# Editing a nanobody against a staphylococcal helix-turn-helix protein

A phenylalanine stands out from a helix near the C-terminus of the target, a helix-turn-helix domain-containing protein from Staphylococcus chromogenes, with leucines, glutamates and another phenylalanine around it. The binder is a nanobody.

Target sequence, possibly one domain of the protein: MKLIPNKKEIRKAMIDLDLSYQGLADEVGLSRAYLSRILNDQVPESVAYNVTQALGGGITKYFKAEYTSEEVELFKEFLKSGQKKLKAN

Starting nanobody: QVQLQESGGGLVQPGGSLRLSCAASGSIGISDLVGWYRQAPGKQREPVAISAVFGPTRYAEPVKGRFTISRDNAQNKVYLQMNSLKPEDTAVYYCWLYDGRTSERSWGQGTQVTVSS

Co-folded model of the target and the binder:
């Protein structure tokens, strides 16, 4: 899976903490340019954890998952399990 | 390589409840999927429930509303609360983990659940 930033929630938390992008980059040990780039795309799990620790709260507040086709098929297996094949089909 | 060990299976009357536990030998990560499968005699192993940190919790249709999956990441445990049990729920129940970084799957040894009067 890929971890996708929830930019709205991240920006809101930064404003509440009076934290600049440079300040957040310093907290997570990244350059400001690199942090800005990955916050517009996807982040490594370790970066998502460190951003969450810097901002406080829970990781699902600041990030979403984009699941692979394999992972999506795994979720679908649980929806289809136990469906009976109707004779009229 | 995460090792999984189930417990909490047994014999129960129809309408009864059981709680299955699954202990993981290592940390369950935020990118990992965890779940339960079951296999009745002479049948293929089938999905029961799946849980993800960022995604949906899903249940197989026959167990929906009766079973609840949960996880305790601090203790590296996964649970399956099974309520309103029926004879057709009789199976070996397997804990399962999908590693979100490597796409590798891990299975427990299974625990027997028998629902009979």
């Amino acid at each position: 899976m890929k971890l996708i930033p929830n930019k709205k929630e991240i920006r809101k938390a930064m404003i509440d903490l009076d934290l600049s992008y440079q300040g957040l980059a310093d907290e997570v040990g990244l350059s400001r340019a690199y942090l800005s780039r990955i916050l517009n795309d996807q982040v490594p799990e370790s970066v998502a954890y460190n951003v969450t620790q810097a901002l406080g709260g829970g990781i699902t507040k600041y990030f979403k998952a984009e699941y692979t086709s394999e992972e999506v098929e795994l979720f679908k297996e649980f929806l289809k399990s136990g469906q009976k094949k109707l004779k009229a089909n | 390589q995460v090792q999984l060990q189930e417990s909490g299976g047994g014999l129960v009357q129809p309408g009864g409840s059981l709680r299955l536990s699954c202990a993981a030998s290592g940390s369950i990560g935020i990118s990992d999927l965890v779940g339960w499968y079951r296999q009745a005699p002479g049948k293929q192993r089938e999905p029961v429930a799946i849980s993800a940190v960022f995604g949906p919790t899903r249940y197989a249709e026959p167990v929906k509303g009766r079973f609840t999956i949960s996880r305790d990441n601090a203790q590296n445990k996964v649970y399956l609360q099974m309520n309103s049990l029926k004879p057709e729920d009789t199976a070996v129940y397997y804990c399962w983990l999908y590693d979100g970084r490597t796409s590798e799957r891990s299975w427990g040894q299974g625990t027997q659940v028998t629902v009979s009067s």

All structures here are computed, and each change in binding is a model's judgement of the interface rather than a measurement. Numbering is sequential along each chain, not by an antibody scheme, and edits always refer to the binder.

At the start, CDR1 meets target M1, E45, E71 and F75. CDR2 and the framework cover target F75 and F78, while binder F54 reaches a patch that includes target L3 and F63. CDR3 lies against target E70, E71 and L74.

## Y98P

Y98P, in CDR3, brings a large predicted loss. The tyrosine hydrogen-bonds to target E70 and packs against E70, E71 and L74, whereas the variant has no reliable pose. Proline lacks both the aromatic ring and the hydroxyl, and it may also distort the backbone.

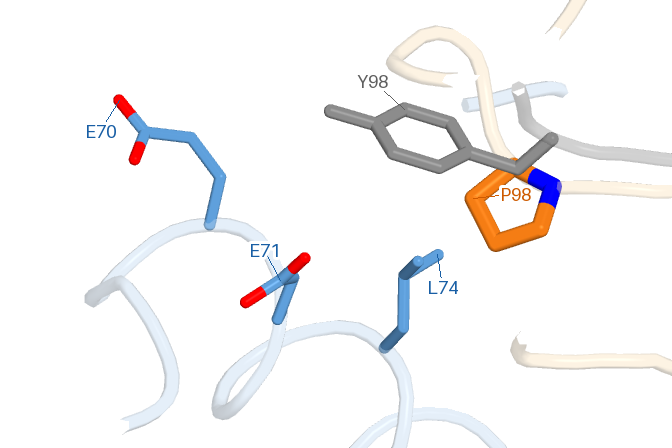
Y98P beside target E70, E71 and L74, with the old side chain gray, the new one orange and target residues blue. Dashes in these pictures mark polar contacts in a single prediction; the text counts only contacts that most of the models share.

## I50E

With I50E in CDR2, the variant ranks far lower. Isoleucine rests on target F75 and F78; with glutamate, the model cannot place the binder confidently. Burying a charge against these nonpolar rings is probably costly.

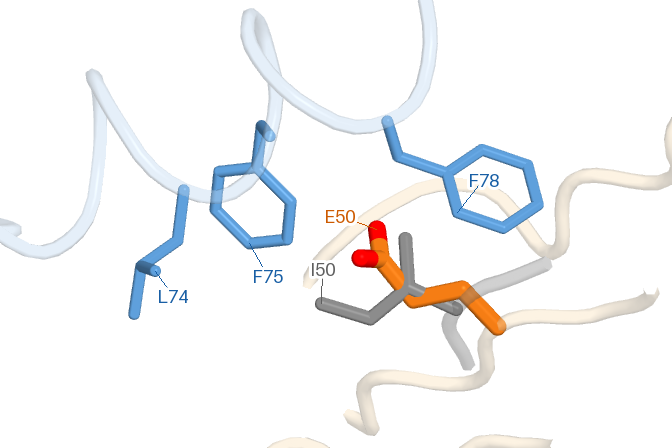
I50E with target L74, F75 and F78.

## Y59L

The CDR2 edit Y59L is predicted to bind better and becomes the running best. Tyrosine and leucine both only graze target F78, so their contacts do not explain the gain.

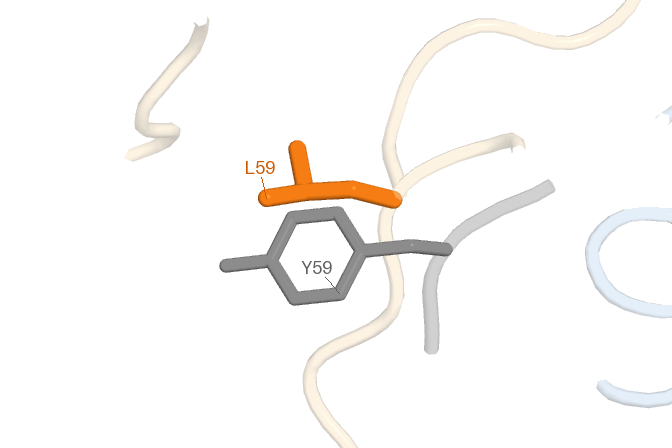
Y59L, with no target residue near enough to draw.

## A52G, G55A, L59Y and R105Q

Combining A52G, G55A and the reversion L59Y in CDR2 with R105Q in CDR3 makes the modelled interaction much weaker. Binder position 52 loses its packing on target F75, and position 105 its salt bridge to E70, although A55 keeps the backbone hydrogen bond to Y67. Binder I30, L33 and P56 also lose contacts. Poorer coverage of F75 may contribute, but no single edit can be blamed.

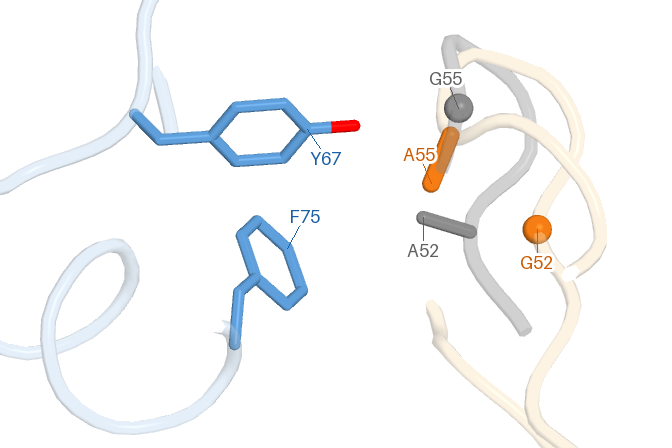
G55A and A52G with target Y67 and F75.

## V53K

V53K, in CDR2, leaves the binder much less likely to bind, by the model. Valine brushes target I59 and T60, lysine brushes only I59, and binder Y37 loses a hydrogen bond that it makes to target E77 in the running best. These small changes hardly explain the result, though a long, charged side chain may unsettle the loop next to binder F54.

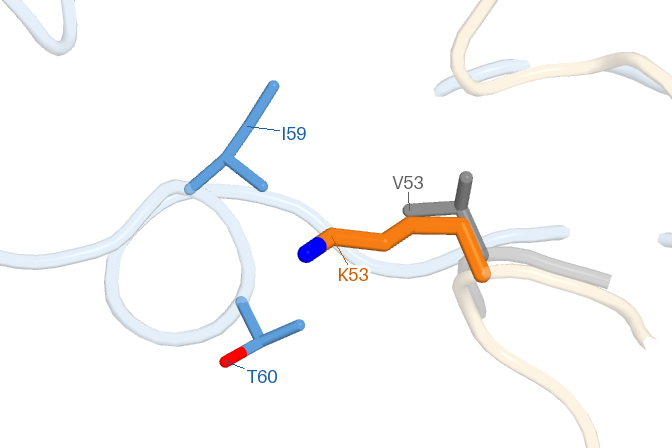
V53K with target I59 and T60.

## P56V and S103Y

Pairing P56V in CDR2 with S103Y in CDR3 gives a large predicted loss. Proline packs on target F75, whereas valine only skims Y67; position 103 stays marginal, moving from target E70 to T68. Binder A52 and V53 gain contacts, but I30 and F54 lose some, and G55 loses its hydrogen bond to target Y67. CDR2 appears to shift, perhaps for want of proline's rigidity.

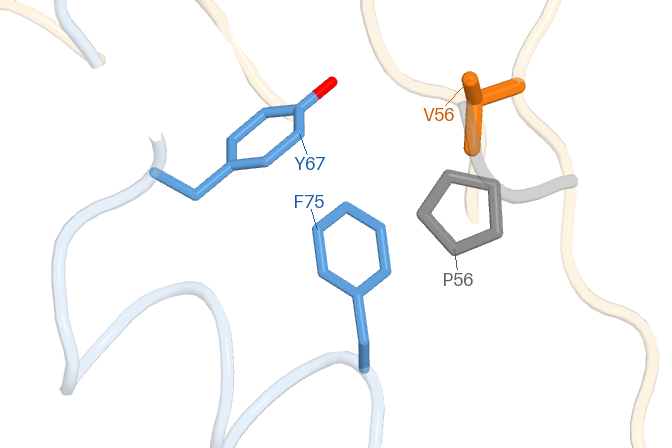
P56V with target Y67 and F75.

## I50A and Y98D

The variant carrying I50A and Y98D ranks far lower. No dependable pose emerges. The edits shrink the side chain facing target F75 and F78 and replace the tyrosine beside E70 and E71 with an acid that those glutamates could repel.

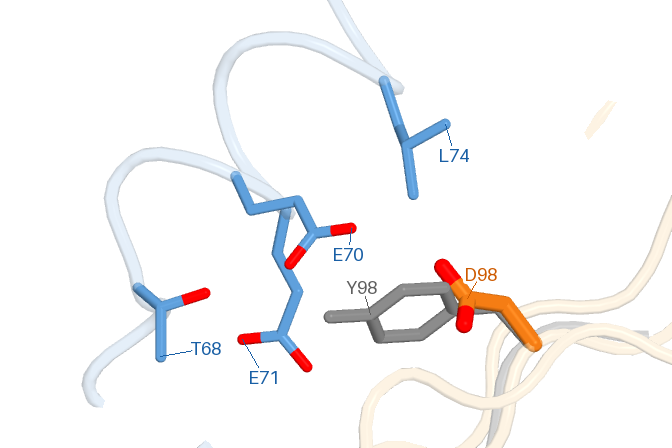
Y98D laid onto the earlier design's pose, with target T68, E70, E71 and L74.

## I50A

Alone, I50A is predicted to bind worse. Alanine still meets target F78 but no longer reaches F75. Binder R58 moves from target L79 to F75, P56 leaves F75, and the backbone hydrogen bond to Y67 passes from binder G55 to F54. Position 50 seems to need enough nonpolar bulk to span both rings. This loss is milder than that of the pair, suggesting that Y98D does harm of its own.

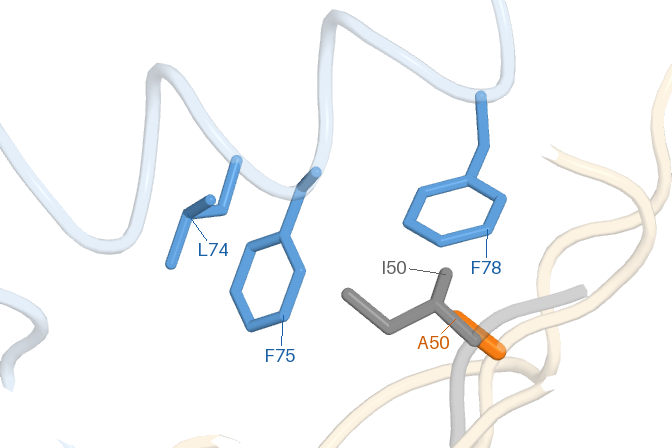
I50A with target L74, F75 and F78.

## G55S and R58K

Together, the CDR2 edits G55S and R58K yield a predicted gain, and both join Y59L in the running best. Serine packs on target F75, and lysine adds F75 to arginine's contact with L79, although binder P56 leaves that ring. The backbone hydrogen bond to target Y67 moves from position 55 to binder F54, which also packs on Y67. Framework E61 regains a backbone hydrogen bond to target S81. Lysine's flexible hydrocarbon stem may suit this nonpolar surface, but the credit cannot be divided.

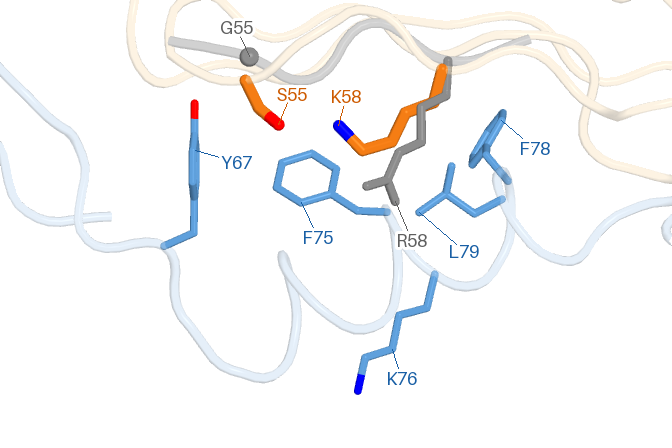
R58K and G55S with target Y67, F75, K76, F78 and L79.

## I28L, G29R, I30L and R105Q

With I28L, G29R and I30L in CDR1 and R105Q in CDR3, the modelled interaction gets stronger, and all four are carried forward. Binder L30 keeps the backbone hydrogen bond to target E45 and the packing on E45 and I59, while exchanging L3 for Y49. Position 28 still makes no stable contact, 29 still only grazes E45, and 105 gives up what are by now faint contacts with E70 and L74. Binder A52 gains target Y67, while Y37 and P47 lose E77 and F54 loses I59. Leucine's fit against Y49 is a plausible contributor, though it is not isolated.

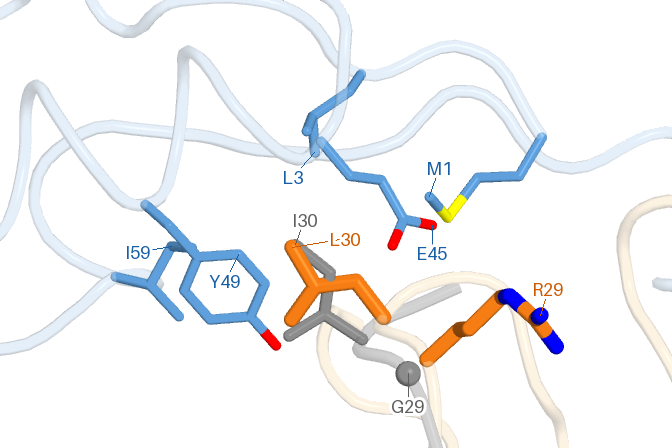
I30L and G29R with target M1, L3, E45, Y49 and I59.

## S55N and K58P

Introducing S55N and K58P makes the design less likely to bind, by the model. Asparagine still packs on target F75, but proline loses lysine's contact with that ring and scarcely reaches L79. Binder A60 and E61 also let go of target S81. Proline may be too short here, or may redirect the following backbone; asparagine's share is unknown.

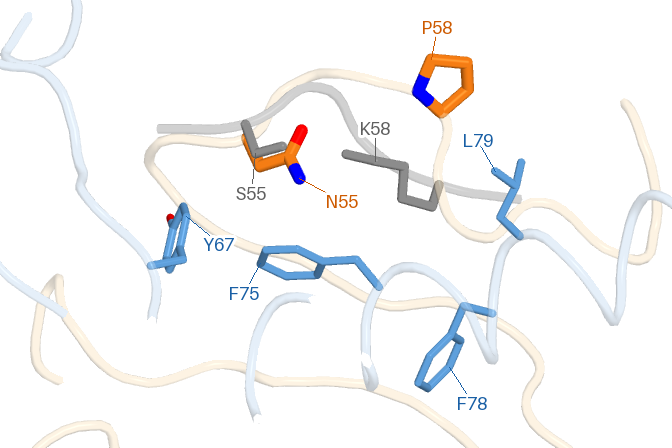
S55N and K58P with target Y67, F75, F78 and L79.

## L30G and Y98W

A large predicted loss follows from L30G with Y98W. The model finds no convincing pose. Glycine removes the side chain that packs on target E45, Y49 and I59, while tryptophan is bulkier than tyrosine and lacks its hydroxyl for bonding to E70. Either could be responsible.

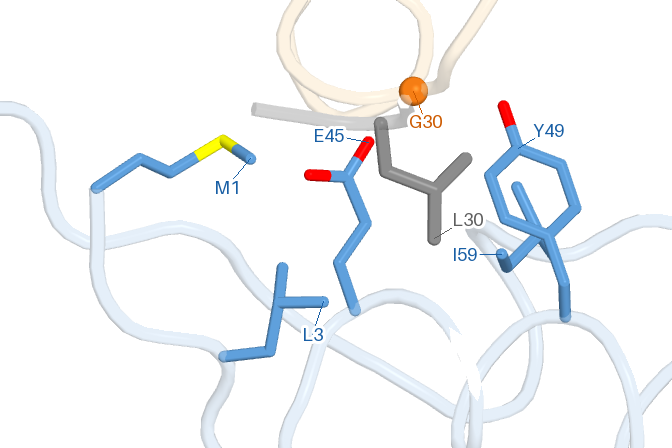
L30G with target M1, L3, E45, Y49 and I59.

## L30R, I50V, V53L and W96L

The set L30R, I50V, V53L and W96L is predicted to bind far worse. Its placement is uncertain, so only the former contacts offer clues. The edits put a charge near target I59, shorten the side chain between F75 and F78, enlarge a marginal CDR2 residue and remove the CDR3 tryptophan that covers L74 and F78. Their effects cannot be separated.

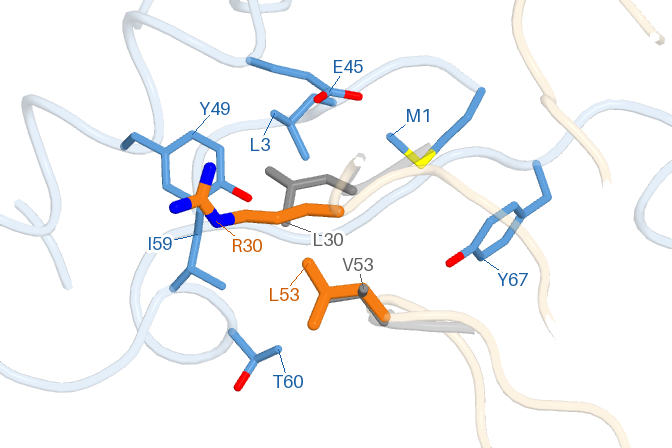
L30R and V53L laid onto the earlier design's pose, with target M1, L3, E45, Y49, I59, T60 and Y67.

## S31A

S31A, in CDR1, ranks lower than the running best. Alanine preserves the packing on target M1 and the backbone hydrogen bond to E45, but loses the serine side chain's bond to that glutamate. Binder A52 also leaves target Y67, and E61 leaves Q83. Since the edit removes only a hydroxyl, its hydrogen bond probably helps seat the loop.

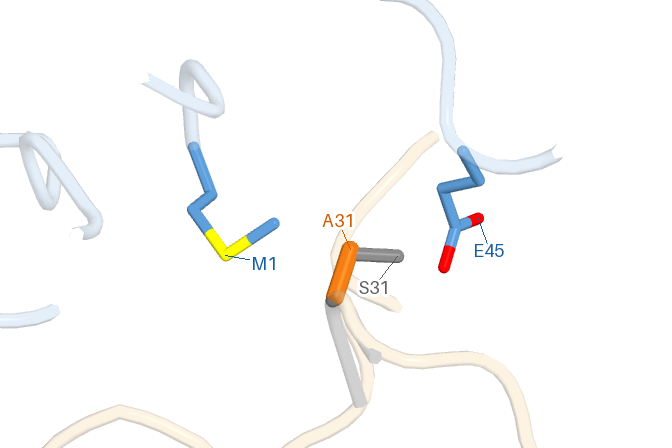
S31A with target M1 and E45.

## S31R, A52F, K58V and W96V

When S31R, A52F, K58V and W96V are combined, the modelled interaction weakens sharply. No trustworthy pose remains. Large side chains replace small ones facing target M1, E45, Y67 and F75, while valines replace those reaching F75, L79, L74 and F78. Both crowding and lost packing are possible.

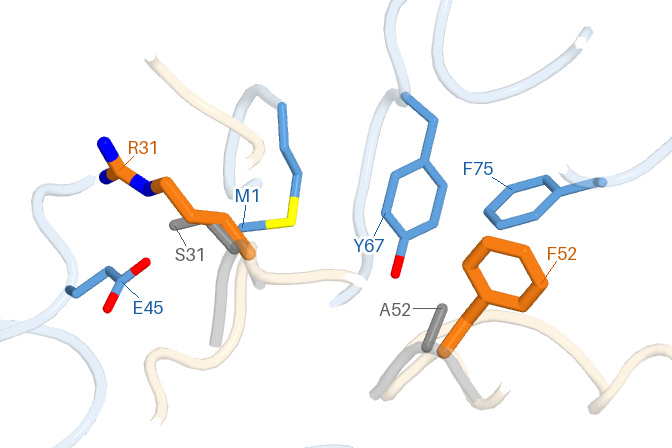
S31R and A52F laid onto the earlier design's pose, with target M1, E45, Y67 and F75.

## G100V

The CDR3 edit G100V produces a large predicted loss. Glycine only brushes target M1 and E71, yet with valine the model cannot settle on a pose. The contacts explain little; the loop may need glycine's backbone freedom or have no room for a branched side chain.

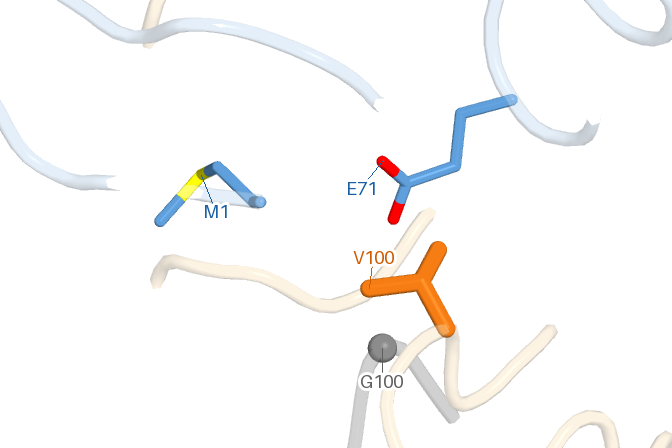
G100V laid onto the earlier design's pose, with target M1 and E71.

## What the target wants from a binder

The best design overall carries I28L, G29R, I30L, G55S, R58K, Y59L and R105Q. It ranks far higher than the start, with a confidently predicted interface.

Final nanobody: QVQLQESGGGLVQPGGSLRLSCAASGSLRLSDLVGWYRQAPGKQREPVAISAVFSPTKLAEPVKGRFTISRDNAQNKVYLQMNSLKPEDTAVYYCWLYDGRTSEQSWGQGTQVTVSS

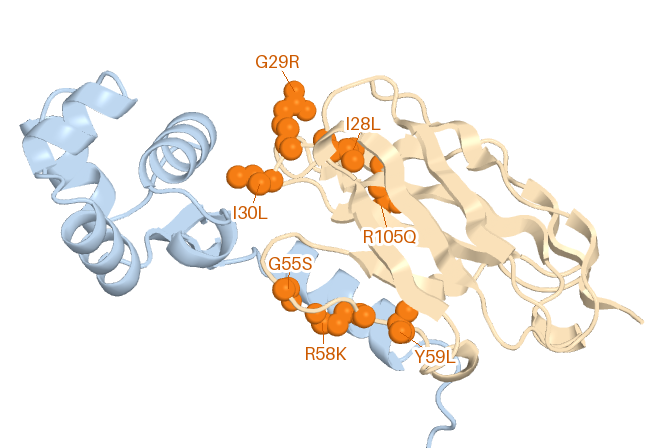
The final complex, with the target pale blue, the binder pale orange and side chains that differ from the start as orange spheres.

The predictions favor broad, mostly nonpolar coverage of target F75 and F78. Binder I50 spans both rings; L33, A52, S55 and K58 surround F75; and Y37, P47 and W96 meet F78. The aromatic side chain of binder F54 covers the patch around target L3, F63 and Y67, although no variant tests its replacement.

At the polar edges, the model prefers serine at binder position 31 and tyrosine at 98, each offering a hydroxyl to a target glutamate, E45 and E70 respectively. The best design also sets a leucine at 30 against target Y49 and I59, and framework backbone against S81.

The predictions argue against an acid or a very short side chain at binder position 50, and against proline or probably aspartate at 98. They also disfavor lysine at 53 and valine at 100, where valine and glycine, respectively, seem to matter despite hardly touching the target.